# Changing a nanobody against a DUF1488 family protein

The target was a DUF1488 family protein from Burkholderiaceae, and the sequence used may represent one domain of it.

Target sequence: MIMFDGVIVAAEWFDEKRYGEYRGNGMTPQQAQAWVNAVELTEIFQGISLEKAKEFAYFIARLWDEAIKQNFPDEVTRASVVLEADLGEVFVTIGEFSD

Starting nanobody (VHH) sequence: EVQLVESGGGLVQPGGSLRLSCAASGRTNRIFYMAWYRQAPGKGRELVAGINFLGRTKYADSVKGRFTISRDNAKNTLYLQMNSLRPEDTAVYYCAAKTVVELPGEPRVLVMKAYWGQGTLVTVSS

Here is the predicted structure of the unmutated complex.
């Protein structure tokens, strides 16, 4: 993970074009952060149960929180888990879906 | 504070087609997920098709290959193209937009808050 435009982004899958689209539509870097960092675990691990995907998401979120504390000690930003129960979809991201 | 207005419902013969539209207004840049649900008389509301902010789609088994969900981001409009309609597709169709909210007591766990349209009736009958 790296600092980009004043916010933490997941460098491994950072889609700068999609980030630019969010910014061009009037989002601040903080508003765009969680959207650009979101990773769908239930897509990566096809066939995973919702319960196991949630457990894995919590684990990844804790690992990301520790990496943030170590690499960006002044940042208050943390990882989040996003649950969509009707579709059985689980995401992990960095940031909050703020206004 | 998302407002949704559905249109395009009507009476159609079996085998026919309809295209539903859902115009979204308000705080539309926070929508994580949009979907069509339907509710037949005496039944619960069921998911028909959904599309997330990344453009990934999902369909109920009963409509796969016949229905196509799509979104026009410039118009903030969700569509459902319904082909090969059957009498069992008769229902009120609802547009939903889902935003992300914190789960009370667990601020790092985020769940969906749904906004609903008023619905549009689709009747498939000979």
């Amino acid at each position: 993970m790296i600092m980009f435009d004043g916010v933490i982004v997941a460098a491994e899958w950072f889609d700068e074009k999609r980030y630019g689209e969010y910014r061009g539509n009037g989002m601040t870097p903080q508003q765009a952060q969680a959207w650009v960092n979101a990773v769908e675990l239930t897509e990566i691990f096809q066939g995973i149960s919702l319960e196991k995907a949630k457990e894995f998401a919590y684990f990844i979120a804790r690992l990301w929180d520790e990496a943030i504390k170590q690499n960006f000690p002044d940042e208050v930003t943390r990882a989040s888990v996003v649950l969509e129960a009707d579709l059985g979809e689980v995401f992990v991201t960095i940031g909050e879906f703020s206004d | 504070e998302v407002q949704l207005v559905e249109s395009g419902g009507g009476l159609v013969q079996p085998g026919g087609s309809l295209r539903l539209s859902c115009a979204a207004s308000g705080r539309t840049n926070r929508i994580f997920y949009m979907a069509w649900y339907r509710q037949a008389p005496g039944k619960g509301r069921e998911l028909v098709a959904g599309i997330n902010f990344l453009g990934r789609t999902k369909y109920a088994d009963s409509v796969k290959g016949r229905f196509t969900i799509s979104r026009d981001n410039a118009k903030n409009t969700l569509y459902l193209q319904m082909n090969s309609l059957r009498p069992e597709d008769t229902a009120v169709y609802y547009c939903a937009a889902k935003t992300v909210v914190e789960l009370p007591g667990e601020p790092r766990v985020l769940v969906m808050k749904a906004y609903w349209g008023q619905g549009t009736l689709v009747t498939v009958s000979s």

The site lay along the target strand from A79 to E84. It included a hydrophobic patch of W35, V82, F91 and F97, and many acidic residues, among them E40, E84, D86, E89 and D99. The starting binder set F32 against the patch and paired its CDR3 backbone with the strand.

Every structure and every effect on binding described here was predicted by computation, and none was measured. Residues are numbered sequentially along each chain, without an antibody numbering scheme.

## V100Y

The first design put tyrosine in place of V100, a CDR3 residue that rested against target F97. It ranked worse than the start and was set aside. The tyrosine reached target W35 as well as F97, while binder L110 lost contact with target S80. The ring may have been awkward to accommodate, although the contacts did not clearly explain the drop.

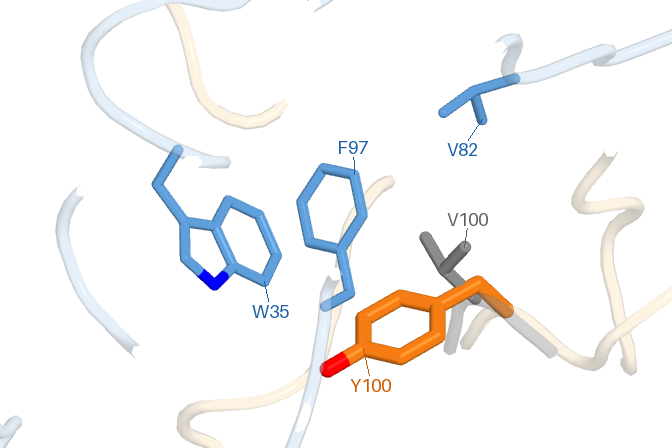
V100Y is shown with the old side chain in gray, the new one in orange, and target W35, V82 and F97 in blue. Throughout, dashed lines are the polar contacts of just the one model drawn; a bond that most other predictions lack is treated as absent in the text.

## V100W

The same valine, beside target F97, next became tryptophan. Predicted affinity stayed about level with the start, and valine remained. Tryptophan touched target W35, F97 and S98, but binder K58 and L110 each lost some packing. Gains and losses may have cancelled.

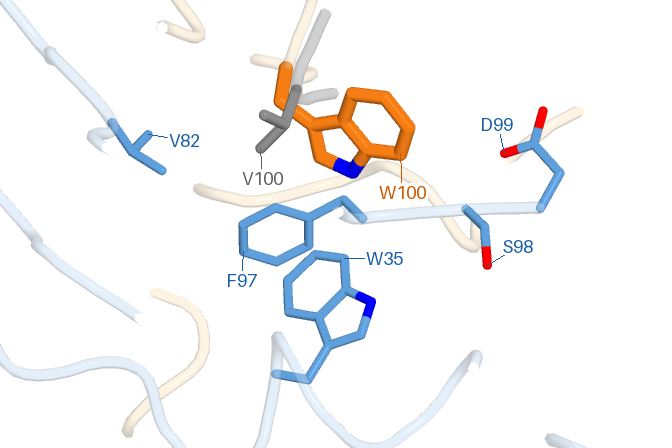
V100W is shown with target W35, V82, F97, S98 and D99.

## V109P

V109 in CDR3, which lay against target L83, was changed to proline. The design ranked about the same as the start and was not kept. Proline met target Y58 instead, and backbone hydrogen bonds from binder R108 to target V81 and from binder L110 to target L83 disappeared. Proline restricts the backbone and probably disturbed the strand pairing, with the new packing perhaps compensating.

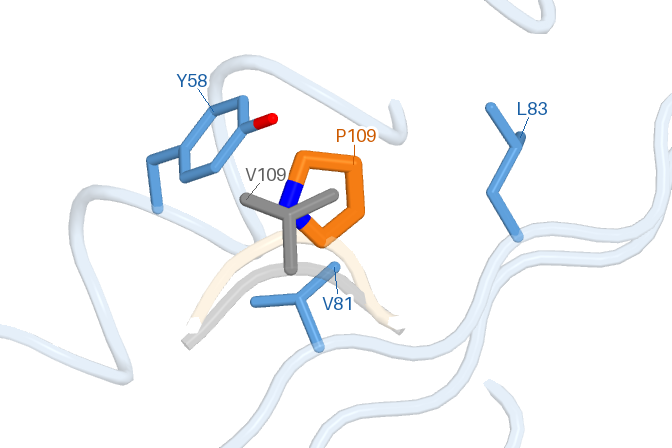
V109P appears beside target Y58, V81 and L83.

## K98L

K98 in CDR3 formed salt bridges with target E84 and D86. Changing it to leucine left computed binding essentially where it began, so lysine stayed. Leucine packed against E84 with no charge to offer. Exposed salt bridges often contribute little net energy because both partners must shed water, which could explain this tolerance.

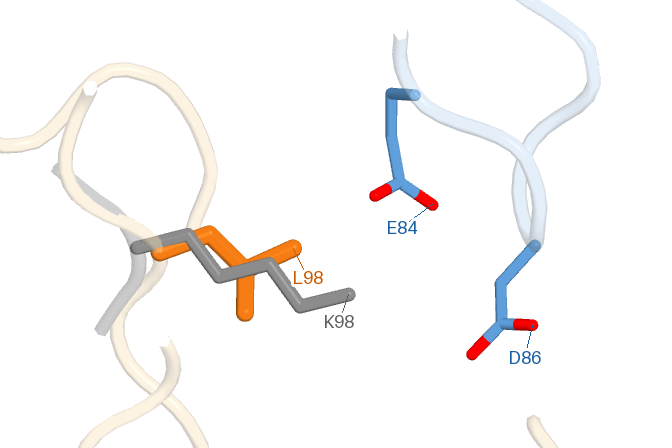
K98L is drawn with target E84 and D86.

## R30N

Asparagine replaced R30, a CDR1 residue that packed against target D99 and paired with its charge. By the model, this design was about as likely to bind as the start, and it was dropped. Asparagine only grazed target Q31 and W35, and binder R27 also lost its salt bridge to D99. These charge pairs apparently contributed little.

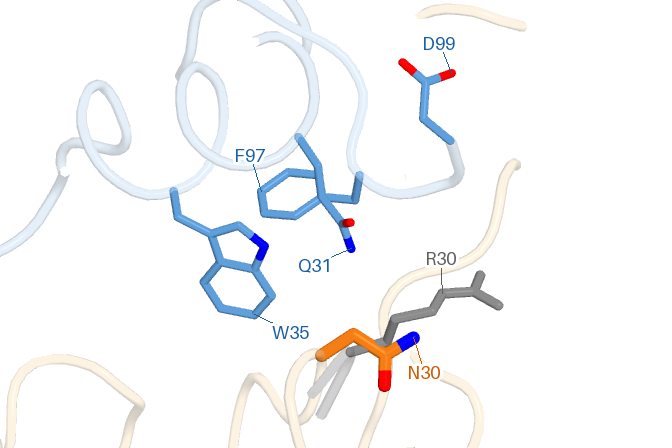
R30N is shown with target Q31, W35, F97 and D99.

## K98R

The binder lysine bridging target E84 and D86 was changed to arginine. Predicted affinity held steady, leaving the start as the best design so far. Arginine packed against both acids but formed a salt bridge only with E84, and binder K58 lost its hydrogen bond to the backbone of target L87. A larger cation seemed to offer no advantage.

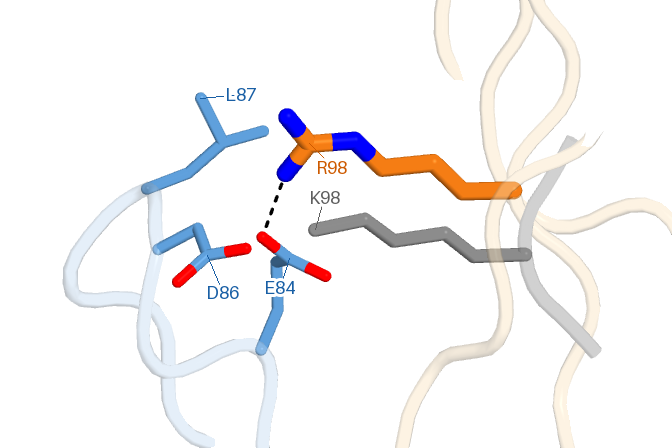
K98R appears with target E84, D86 and L87.

## M112I

M112 in CDR3, in contact with target E84, became isoleucine. Computed binding went down relative to the start, and the change was discarded. Isoleucine still touched E84, but packing was lost between binder K58 and target L87, and between binder L110 and target S80. Unlike flexible methionine, isoleucine branches next to the backbone and may have crowded the end of the paired strand.

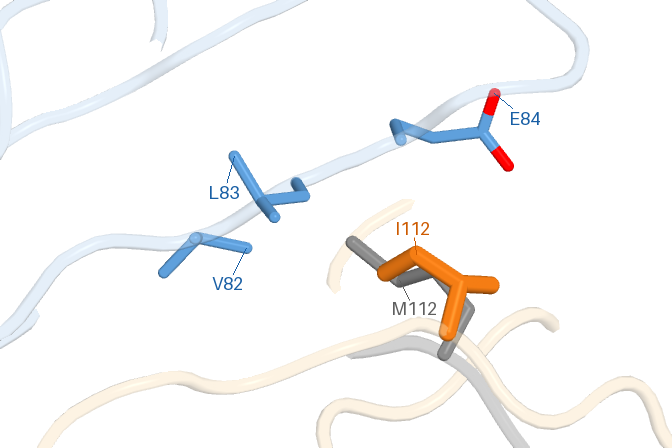
M112I is shown beside target V82, L83 and E84.

## F53M + M112K

This design put methionine at CDR2 position 53, where phenylalanine had touched target W35, A38 and F91, and lysine at position 112, where methionine had touched target E84. It ranked far worse than the start, and neither change was kept. The model could not place the binder with confidence, so no new contacts could be read. Losing an aromatic ring from the hydrophobic patch was a plausible cause, but neither change was tested alone.

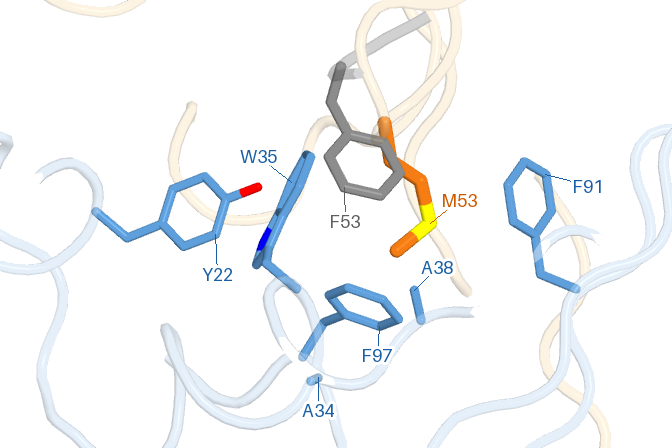
F53M is drawn with target Y22, A34, W35, A38, F91 and F97.

## V100L

Binder V100, against target F97, was changed to leucine. Predicted affinity increased over the start, making this the best design so far and the basis for what followed. Leucine kept F97 and added target V82, while binder N29 gained a hydrogen bond to the backbone of target N25. Tyrosine and tryptophan had both reached W35 without packing against V82, which suggested that fit mattered more here than bulk.

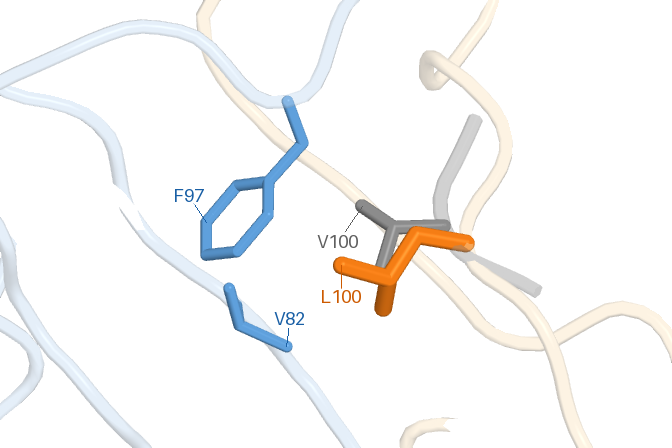
V100L is shown with target V82 and F97.

## Y33S + M112G

In the V100L design, Y33 of CDR1 lay against target E84, L87, E89 and F91 and hydrogen-bonded to E89, while binder M112 touched E84. They became serine and glycine, respectively. The pair was expected to enhance affinity, and both changes were carried forward with V100L.

Serine formed a hydrogen bond with target E84, and glycine scarcely reached target L83. Binder N52 gained hydrogen bonds to target E40 and E89. Removing bulk may have let CDR2 settle against these acids, but the benefit could not be assigned to either change alone.

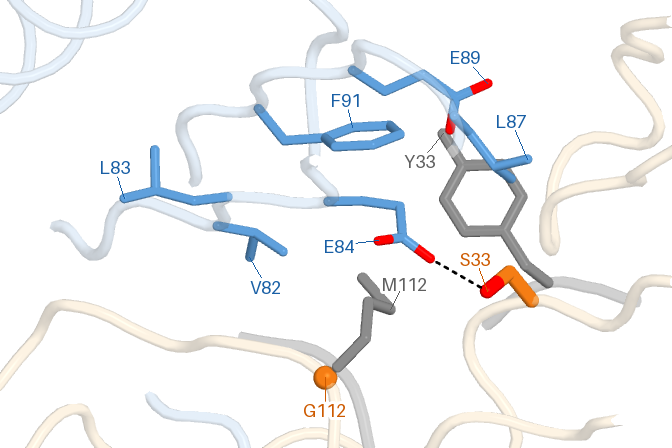
Y33S + M112G is shown with target V82, L83, E84, L87, E89 and F91.

## K98N

Binder K98, still forming salt bridges with target E84 and D86, became asparagine. The result ranked level with the best design so far, and lysine was retained. Asparagine hydrogen-bonded to both acids, while binder S33 lost its bond to E84 and binder Y37 its bond to D86. Together with the leucine and arginine results, this suggested that position 98 did not require a positive charge.

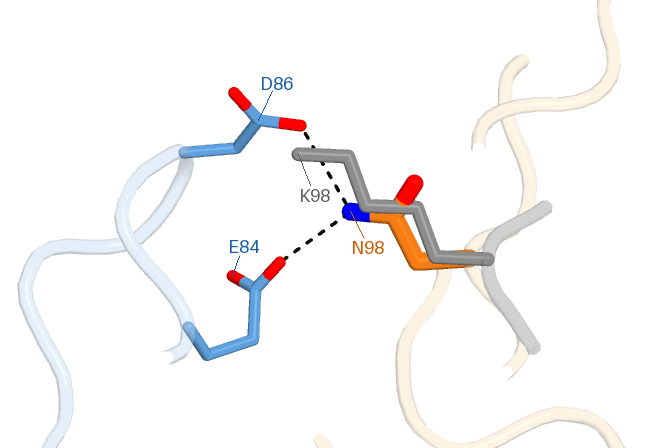
K98N appears beside target E84 and D86.

## L110Y

L110 in CDR3 packed against target V82 and F97 and paired its backbone with target V81 and L83. With tyrosine there, computed binding went up, and L110Y joined the changes in the best design so far.

Tyrosine preserved the backbone pairing, lay against target S80, E96 and F97, and added a hydrogen bond to the backbone of F97. It no longer packed against V82, which binder F32 and L100 still covered, and binder S33 lost its bond to target E84. A broad ring with a polar tip probably suited this border between hydrophobic and polar surface.

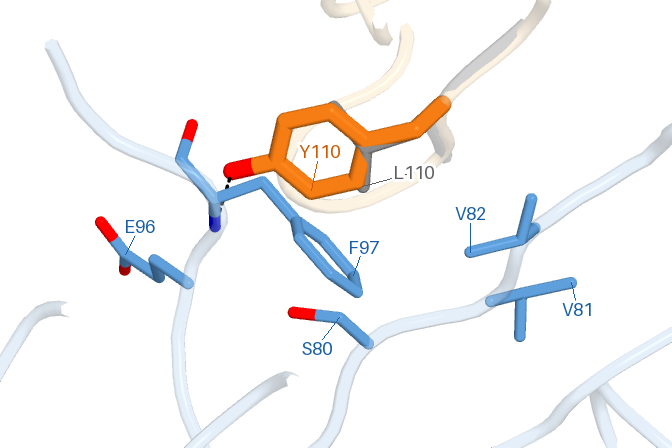
L110Y is drawn with target S80, V81, V82, E96 and F97.

## R30L

In the design carrying L110Y, binder R30 hydrogen-bonded to target Q31. Changing it to leucine made no appreciable difference to predicted affinity, so arginine stayed. Leucine rested against target D99 instead, apparently exchanging one minor contact for another.

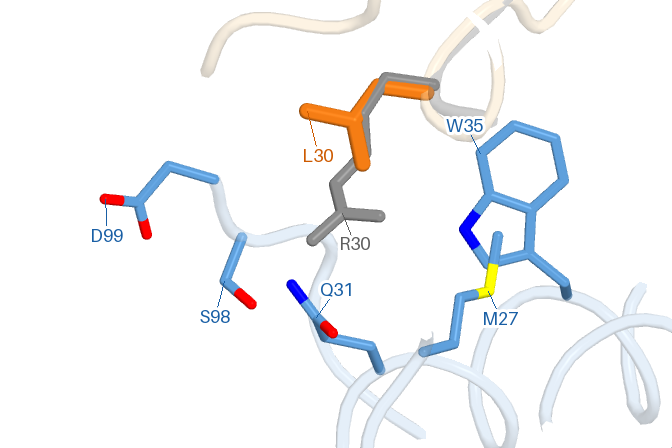
R30L is shown with target M27, Q31, W35, S98 and D99.

## R30N alongside L110Y

Asparagine was tried again at binder position 30, now replacing an arginine bonded to target Q31. The design ranked about the same as the best design so far and was not adopted. Asparagine made only glancing contact with target W35 and D99. The same result in two backgrounds suggested that little depended on this side chain.

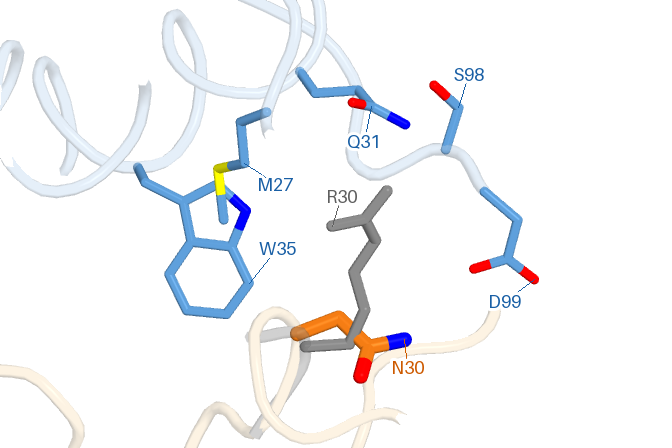
R30N appears with target M27, Q31, W35, S98 and D99.

## V109T + V111I

Two CDR3 valines changed together: V109, against target Y58 and L83, became threonine, and V111, just brushing L83, became isoleucine. Computed binding was about equal to that of the best design so far, and both valines remained. Threonine kept the L83 contact and hydrogen-bonded to Y58, while binder E106 lost its own bond to Y58. Isoleucine still hardly reached L83. One hydrogen bond seemed simply to have replaced another.

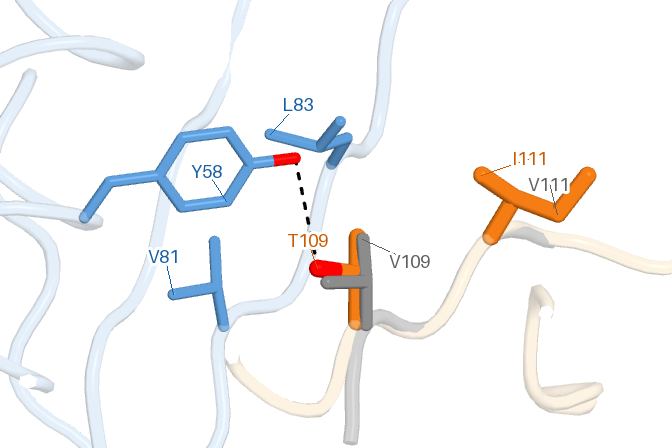
V109T + V111I is shown beside target Y58, V81 and L83.

## F32R + Y110M

F32 in CDR1, which contacted target W35, V82, F91 and F97, became arginine. Binder Y110, which lay against target S80, E96 and F97 and bonded to the F97 backbone, became methionine. Predicted affinity fell far below that of the best design so far, and the pair was rejected.

Arginine retained only W35. Methionine kept the strand pairing and F97 packing but lost the tyrosine's other contacts. Placing a charge on the hydrophobic patch was probably costly, though its effect could not be separated from the loss of tyrosine.

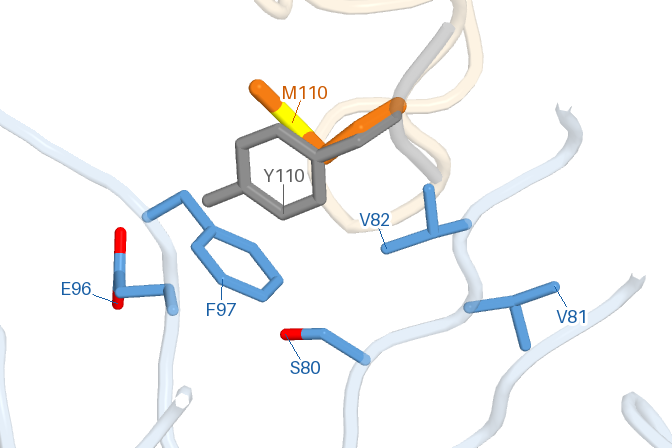
Y110M is drawn with target S80, V81, V82, E96 and F97.

## Y33S + V100L + L110Y + M112G

The best design overall carried these four changes. It ranked far better than the start, and its interface was predicted with confidence.

Final nanobody sequence: EVQLVESGGGLVQPGGSLRLSCAASGRTNRIFSMAWYRQAPGKGRELVAGINFLGRTKYADSVKGRFTISRDNAKNTLYLQMNSLRPEDTAVYYCAAKTLVELPGEPRVYVGKAYWGQGTLVTVSS

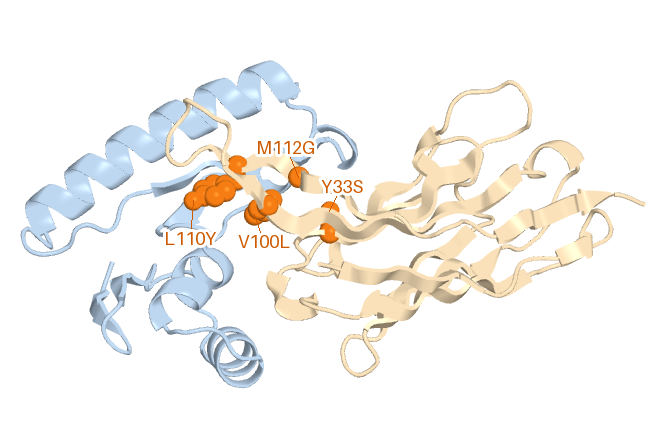
The whole final complex is shown with the target in pale blue, the binder in pale orange, and the side chains that differ from the start as orange spheres.

## What this target wants from a binder

The predictions favored hydrophobic cover for target W35, V82, F91 and F97, supplied by binder F32, F53 and L100. At position 100, leucine did better than valine, whereas aromatic rings did not. They also favored tyrosine at 110, adding packing and a hydrogen bond where the backbones of binder R108 and Y110 paired with target V81 and L83.

Small residues at binder positions 33 and 112 were favored as a pair. Binder Y37, N52, R56, K58 and K98 met the target's acids with polar or positive groups, although the charge at 98 appeared dispensable. Positions 30, 109 and 111 tolerated the changes tried without benefiting.

The choices to avoid, by the model, were tyrosine at 100, isoleucine at 112, and the pairs F53M + M112K and F32R + Y110M, each of which took a phenylalanine off the hydrophobic patch.